# Engineering a Nanobody Against Caspase-10

The target was a 117-residue portion of an amniote caspase-10 (isoform X2), a protease involved in apoptotic signalling. The site considered here spanned helices and loops and mixed hydrophobic side chains with polar and acidic ones.

Target sequence: MSSRNQSWIFGPEDNGREKLRRRLLSIDSNLGDLEVQKLKFLCRDFVPHKKLEKASSALDIFDHLINEELLSEEDTFLLAELLYIMKQNSLLRHLGYTKEQVKGLLPTRKQVSPFRL

Starting nanobody (VHH) sequence: EVQLVESGGGLVQAGGSLGLSCSASGLTVSKSAMGWYRQAPGKQREFVARIYSRGLTFYADTVKGRFTISRDNAKNTVYLQMNSLKPEDTAVYYCSSIQQGGGDYWGQGTLVTVSS

Predicted complex (target, then binder):
């Protein structure tokens, strides 16, 4: 455990995780209690129910997505889909996507959404 | 330079099966969301299946239970196994990749014709 922390020179992987966390913090600052409830609803198929019940912020949910390996520096598209579904299109740029890009890659919300809405 | 090259299309009778492949170069399929889309004559392109970097998969309702997306990370290749094919599945099938912070990449397409 402590031997992994002996290097103060972080590798690219460590810098990537810090960049992701800063982006997630910025996104969280734009999501209120209503958006957190929407995230809980949308994430029912991905995050254990017990963990979702305890989540009090978007950051809590993002952390669970990271722990389930559904969100990483290399692949944030699932989060981009969640934000698009929630009509939070302005936040997509925090992940490097445009509204048009995500819209063009999603099925219709009613019949083919990866999330049952 | 990113290239996605589909193969495996052809003519098959209804009820039959067909496997498609998408070979990727210039990107690593295990590090991005990869997908299959199709376009029938006179129709808009539609989503078929997606595989996320961790391996989570998702399907259009019209193909769920009949099609399977998968990948071989060592071969840097994504697959679409299509079973119980119907004439309505006739289309040009495209492989796609989404790069975070970049543009989308698409293959040239491979034609699948399902005869009755």
């Amino acid at each position: 455990m402590s031997s992994r922390n002996q290097s103060w020179i972080f590798g690219p992987e460590d810098n990537g995780r810090e960049k992701l966390r800063r982006r997630l913090l910025s996104i969280d600052s734009n999501l209120g209690d209503l958006e957190v409830q929407k995230l809980k609803f949308l994430c029912r198929d991905f995050v254990p129910h017990k963990k979702l019940e305890k989540a009090s912020s978007a950051l809590d949910i993002f952390d669970h997505l990271i722990n389930e390996e559904l969100l990483s520096e290399e692949d944030t598209f699932l989060l981009a889909e969640l934000l698009y579904i929630m009509k939070q299109n302005s936040l997509l740029r925090h992940l490097g996507y445009t509204k048009e890009q995500v819209k063009g890659l999603l099925p219709t919300r009613k019949q083919v959404s990866p999330f049952r809405l | 330079e990113v290239q996605l090259v589909e193969s495996g299309g052809g003519l098959v009778q209804a009820g039959g099966s067909l496997g498609l492949s998408c070979s990727a170069s210039g990107l690593t399929v295990s590090k991005s969301a990869m997908g299959w889309y199709r376009q029938a004559p006179g129709k808009q392109r539609e989503f078929v299946a997606r595989i996320y970097s961790r391996g989570l998969t998702f399907y259009a309702d019209t193909v769920k239970g009949r099609f399977t997306i998968s990948r071989d990370n060592a071969k840097n290749t994504v697959y679409l196994q299509m079973n119980s094919l119907k004439p309505e599945d006739t289309a040009v099938y495209y492989c796609s990749s989404i790069q975070q912070g970049g543009g989308d990449y698409w293959g040239q397409g491979t034609l699948v014709t399902v005869s009755s």

All structures and changes in binding were predicted by computation, and none was measured. Residues are numbered sequentially along each chain, not by an antibody convention. Every substitution was made in the binder, and each variant was compared with the parent sequence, meaning the best design up to that point.

## 1. Arg50→Ser

Arg50 lay in CDR2, and its contacts were unknown because the starting design could not be placed reliably on the target. Judged against the parent sequence, Arg50→Ser conferred diminished predicted binding and was discarded. The variant's placement was also uncertain, so no contact explained the loss.

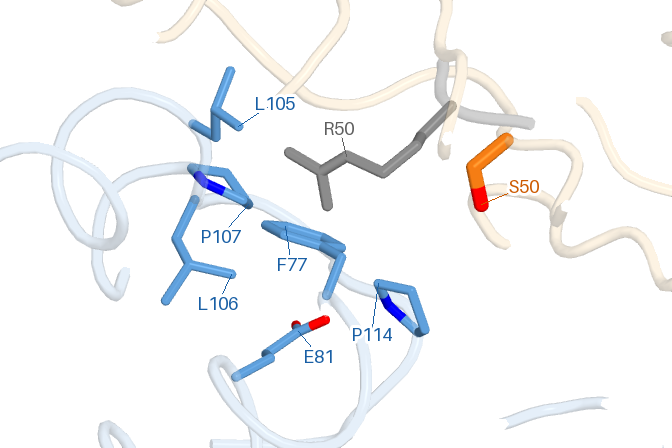
Arg50→Ser is shown with the old side chain in gray, the new one in orange, and target residues, including Phe77, Glu81 and Leu105, in blue. Dashes in these pictures mark polar contacts in a single prediction; the description keeps to bonds found in a majority of the models.

## 2. Tyr52→Trp

Tyr52, another CDR2 residue without assignable partners, was exchanged for a larger aromatic. According to the structural model, Tyr52→Trp decreased binding, and tyrosine was kept. Again, no dependable complex emerged to suggest why.

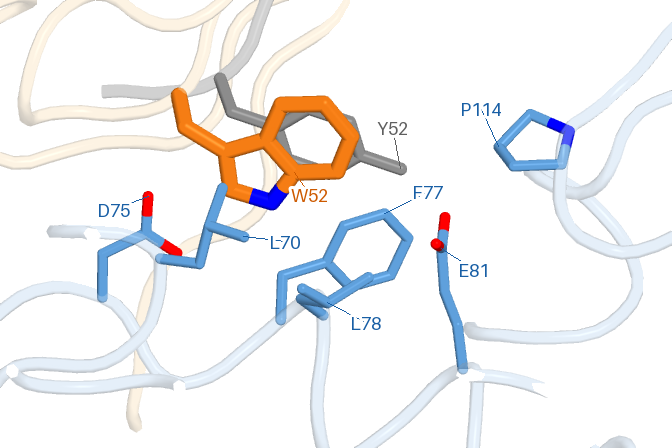
Tyr52→Trp is shown with target Leu70, Leu78 and Glu81.

## 3. Ile98→Pro and Gln100→Pro

Prolines replaced Ile98 and Gln100 in CDR3, neither of which had defined contacts. The predicted effect was a tighter hold on the target, and both substitutions were carried forward.

The binder now adopted a credible pose, with its Pro98 against target Phe77 and Leu105 and its Pro100 against target Gly96 and Tyr97. Proline restricts the backbone and offers a nonpolar ring, so the pair may have fixed the loop in a shape suited to this largely hydrophobic patch. Their separate contributions were unresolved.

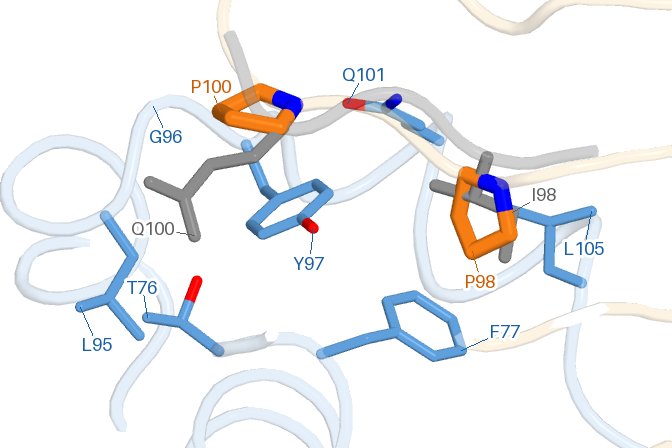
Ile98→Pro and Gln100→Pro are shown with target Phe77, Gly96, Tyr97 and Leu105.

## 4. Gly103→Thr

Gly103 in CDR3 only grazed target Gln101. With Gly103→Thr, computed binding persisted essentially unchanged, and the parent sequence stood. Threonine made the same marginal contact, suggesting that a side chain here had little to engage.

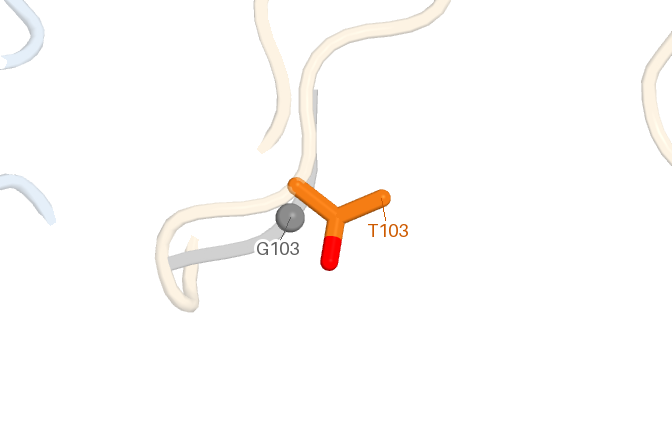
Gly103→Thr is shown with no target residue near enough to be drawn.

## 5. Arg50→Val

In the parent sequence, Arg50 lay against target Phe77, formed a salt bridge with target Glu81 and hydrogen-bonded to the backbone of target Leu105. In the Arg50→Val variant, predicted recognition of the target was poorer, so arginine stayed.

The complex could no longer be modelled reliably. Valine, like serine before it, lacked arginine's reach and positive charge, which probably helped to anchor the binder.

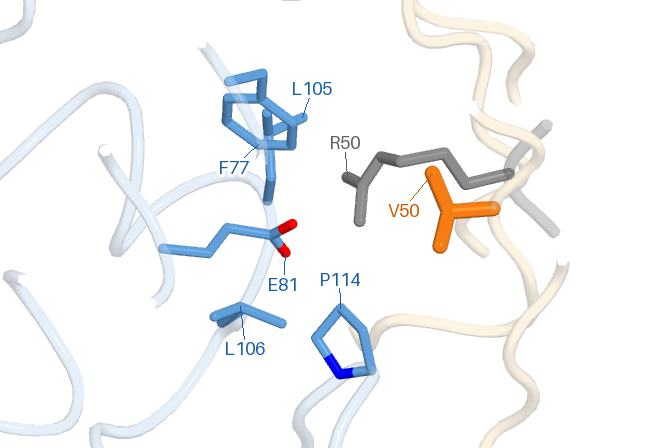
Arg50→Val is shown with target Phe77, Glu81 and Leu105.

## 6. Ser32→Leu

Ser32 in CDR1 made only glancing contact with target Asp75. The Ser32→Leu variant was predicted to bind far better and became the parent sequence.

Leucine rested against target Glu74, while binder Ser53 gained packing with target Glu69 and binder Tyr52 lost its packing with target Glu81. Even acidic side chains have nonpolar methylene groups, and the longer leucine may have reached surface that serine could not cover.

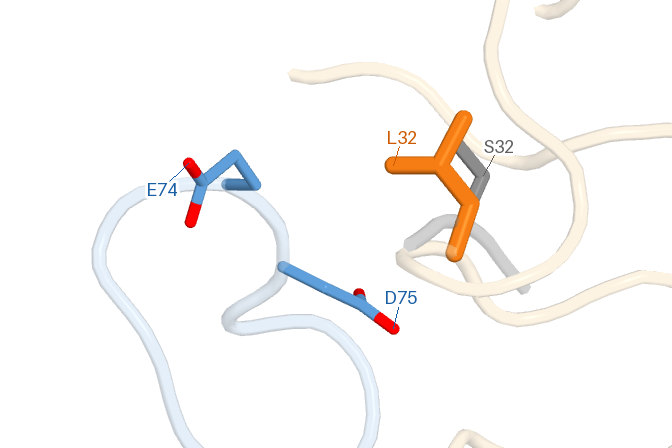
Ser32→Leu is shown with target Glu74 and Asp75.

## 7. Phe58→Lys and Asp104→Asn

Phe58 in CDR2 contacted target Phe46 and Pro114, while Asp104 in CDR3 touched and hydrogen-bonded to target Gln101. Judged against the parent sequence, Phe58→Lys with Asp104→Asn conferred no appreciable change in predicted binding, and the pair was not adopted.

The pose shifted. Binder Lys58 formed a salt bridge with target Glu81 and met target Pro107, and binder Asn104 met target Leu105. Binder Pro98 left target Phe77 and Leu105 for Asp75, and binder Gln99 lost its bond to target Gln101. Gains in CDR2 may have offset losses in CDR3.

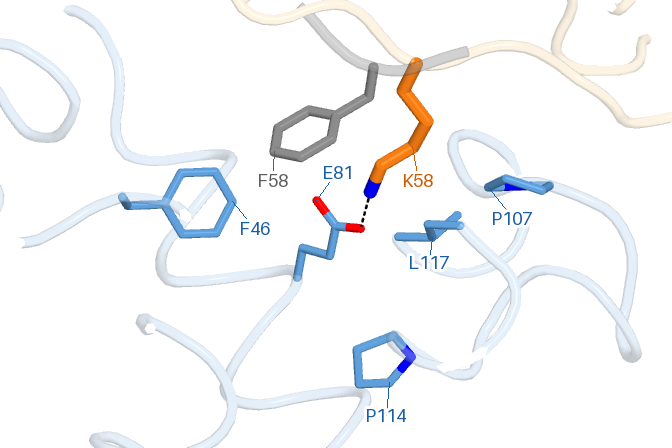
Phe58→Lys is shown with target Phe46, Glu81, Pro107 and Pro114.

## 8. Tyr52→Phe

Binder Tyr52 leaned on target Leu78 and hydrogen-bonded to target Glu81. According to the structural model, Tyr52→Phe greatly decreased binding, and it was rejected.

The ring still met target Leu78, but the hydrogen bond disappeared, as did the contact between binder Ser53 and target Glu69. The hydroxyl was therefore probably important. Tryptophan, which had also fared worse, could not have offered a donor in the same position.

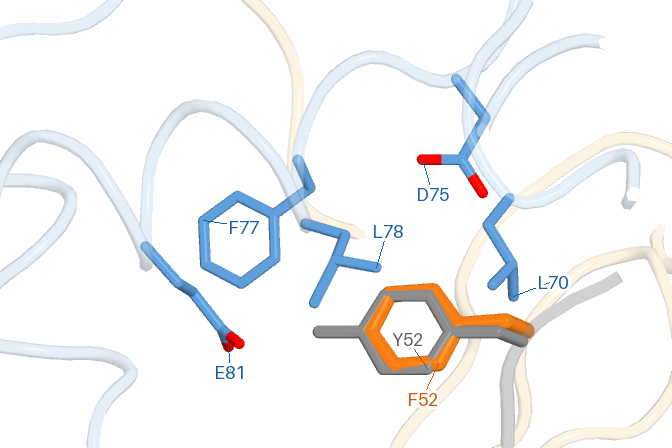
Tyr52→Phe is shown with target Leu78 and Glu81.

## 9. Pro98→Ala and Gly102→Asn

In CDR3, Pro98 covered target Phe77 and Leu105, and the Gly102 backbone hydrogen-bonded to target Gln101. With Pro98→Ala and Gly102→Asn, computed binding deteriorated, and neither was kept.

Binder Ala98 retained target Phe77 and gained a backbone hydrogen bond to target Tyr97 but lost Leu105. Binder Asn102 found no stable partner, binder Asp104 lost its bond to target Gln101, and binder Ser53 moved from target Glu69 to Asp75. Either substitution could have disturbed the loop's shape.

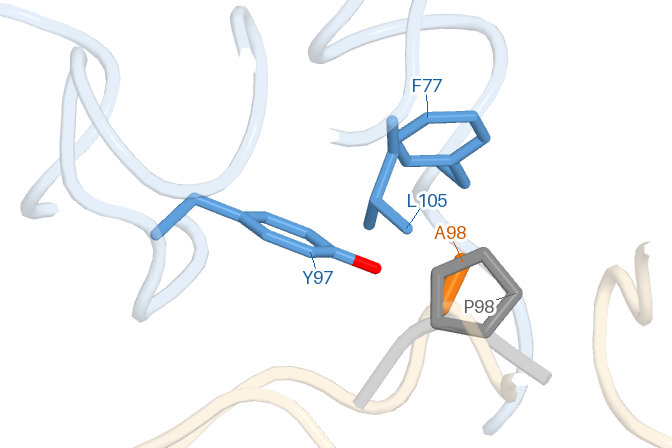
Pro98→Ala is shown with target Phe77, Tyr97 and Leu105.

## 10. Gly101→Asn

Gly101 in CDR3 shared a main-chain hydrogen bond with target Gly96. In the Gly101→Asn variant, predicted recognition improved, and the substitution was carried forward.

Asparagine made the same bond and no new one, so the contacts did not explain the gain. Replacing a flexible glycine may have steadied the loop.

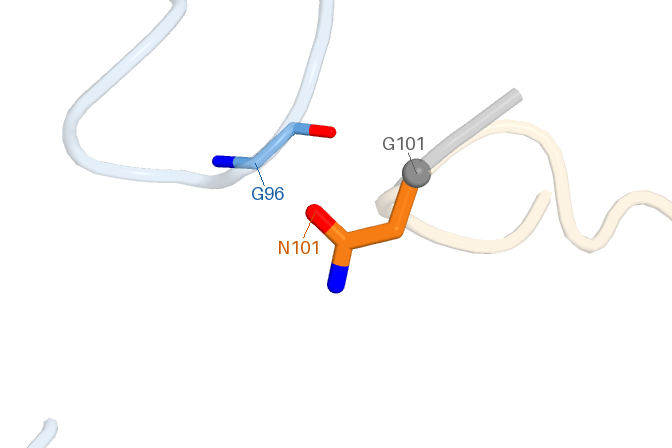
Gly101→Asn is shown with target Gly96.

## 11. Leu32→Phe and Leu56→Ile

Leu32 in CDR1 now lay against target Glu74 and Asp75, and Leu56 in CDR2 against target Phe46 and Leu70. The variant carrying Leu32→Phe and Leu56→Ile was predicted to bind far worse, so both leucines remained.

Binder Phe32 scarcely reached the two acidic residues, and binder Ile56 kept target Leu70 but traded Phe46 for Glu69. Binder Ser53 gained contacts with target Asp75, while binder Arg54 lost target Glu68. Both replacements were hydrophobic, which pointed to poor shape matching, although neither could be blamed alone.

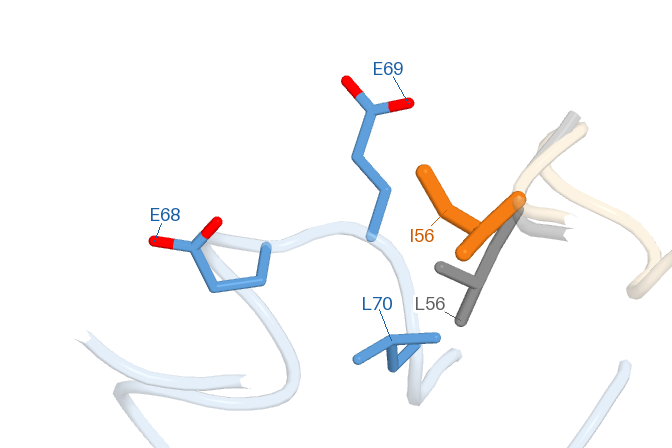
Leu56→Ile is shown with target Glu68, Glu69 and Leu70, with the old binder superimposed on the new pose.

## 12. Gln99→Ser

Gln99 in CDR3 hydrogen-bonded through its backbone to target Gln101. Judged against the parent sequence, Gln99→Ser conferred diminished predicted binding and was dropped.

Serine preserved that bond. Binder Asp104 gained packing with target Gln101 and binder Glu46 lost it with target Gln111, but these changes gave no clear explanation.

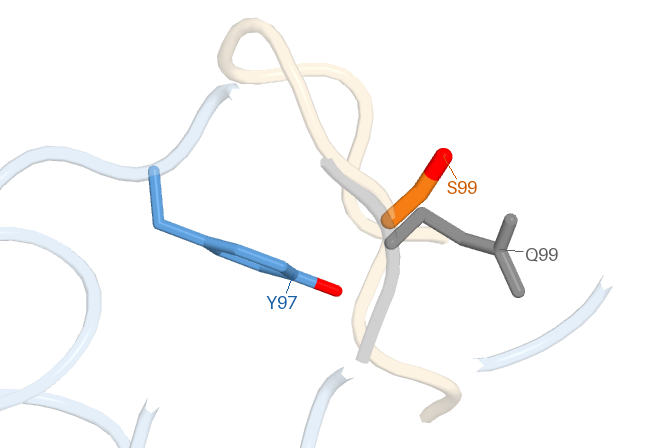
Gln99→Ser is shown with target Tyr97.

## 13. Phe58→Lys

Binder Phe58, which now rested on target Pro114, was replaced on its own. According to the structural model, Phe58→Lys increased binding, and it entered the parent sequence.

Lysine formed a salt bridge with target Glu81 and lay along target Ser113 and Phe115. In the binder framework, Phe47 gained target Leu106, while Glu46 and Phe47 lost contacts with target Gln111. The benefit could have come from the added charge or from removing a bulky ring. Asp104→Asn may have masked it in variant 7, although the parent sequence had also changed.

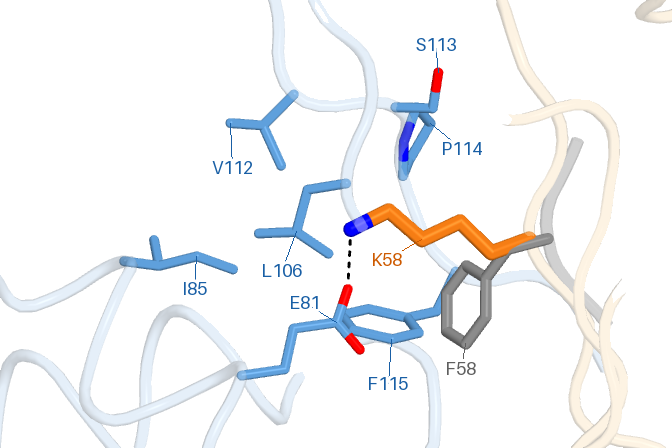
Phe58→Lys is shown with target Glu81, Ser113, Pro114 and Phe115.

## 14. Leu56→Ile

Binder Leu56 now sat in a hydrophobic cluster of target Phe46, Leu70, Phe115 and Leu117. With Leu56→Ile alone, computed binding deteriorated, and leucine was retained.

Isoleucine kept target Phe46 and Leu70 but lost Phe115 and Leu117. Branching closer to the backbone probably kept it from spanning the cluster, and may also have contributed to the loss in variant 11.

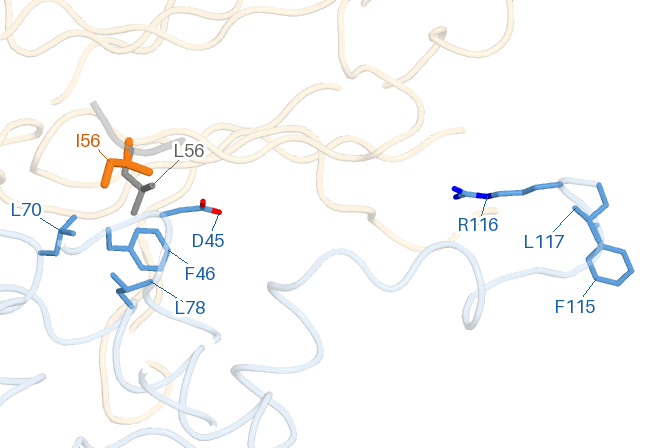
Leu56→Ile is shown with target Phe46, Leu70, Phe115 and Leu117.

## 15. Lys31→Asn

Lys31 in CDR1 merely brushed target Glu74 and Asp75. In the Lys31→Asn variant, predicted recognition was far poorer, and lysine stayed.

Asparagine brushed the same residues, so direct contacts did not account for the loss. Opposite charges attract without close packing, and the lysine may have complemented this acidic patch from a distance.

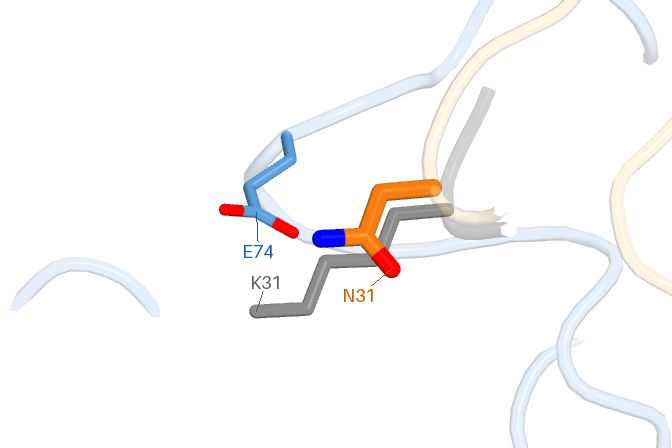
Lys31→Asn is shown with target Glu74.

## 16. Lys58→Ala

Binder Lys58 paired with target Glu81 and touched target Ser113 and Phe115. The Lys58→Ala variant was predicted to bind about equally well, and the parent sequence was retained.

Alanine lost the salt bridge but nestled against target Pro114 and Phe115. New hydrogen bonds joined the backbone of binder Tyr59 to target Gln111 and Pro114, and binder Lys64 to the backbone of target Ser113. These may have compensated, or the earlier gain may have owed more to removing phenylalanine than to adding charge.

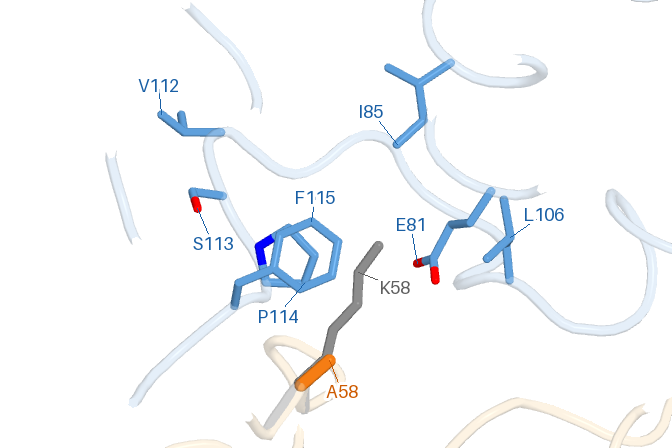
Lys58→Ala is shown with target Glu81, Pro114 and Phe115.

## The resulting design

The best design was variant 13, which carried Ser32→Leu, Phe58→Lys, Ile98→Pro, Gln100→Pro and Gly101→Asn. It was predicted to bind far better than the starting nanobody, through a confidently modelled interface.

Final sequence: EVQLVESGGGLVQAGGSLGLSCSASGLTVSKLAMGWYRQAPGKQREFVARIYSRGLTKYADTVKGRFTISRDNAKNTVYLQMNSLKPEDTAVYYCSSPQPNGGDYWGQGTLVTVSS

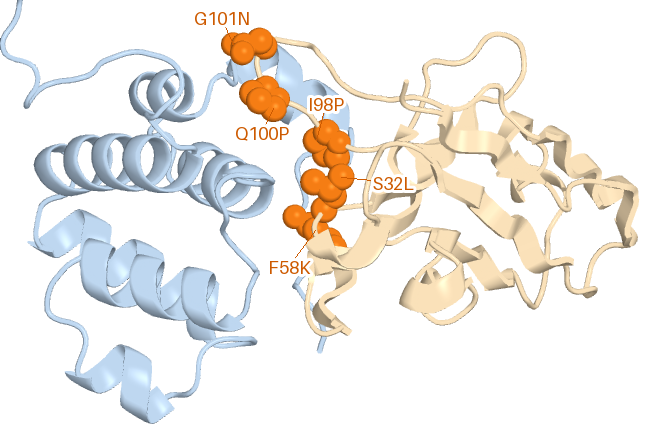
The final complex is shown with the target in pale blue, the binder in pale orange and the side chains that differ from the start as orange spheres.

## What the target asks of a binder

Around target Glu81, the predictions favored a long cation at binder position 50 and a hydroxyl-bearing ring at 52, supplied by arginine and tyrosine. Beside target Glu74 and Asp75, they favored a positive lysine at binder position 31 and an aliphatic leucine at 32. Leucine at binder position 56 suited the hydrophobic cluster around target Phe46, whereas position 58 accepted either lysine or alanine.

In CDR3, the predictions favored prolines at 98 and 100, taken as a pair, against target Phe77, Tyr97 and Leu105. Glutamine at 99 and asparagine at 101 were preferred, although both bonded to the target through their backbones.

The substitutions to avoid were those that removed the charge at binder position 31 or 50, replaced the tyrosine at 52, moved the branch at 56 or shortened residue 99. Phe32, Ala98 and Asn102 in the binder were also suspect, but each was tested only alongside another substitution.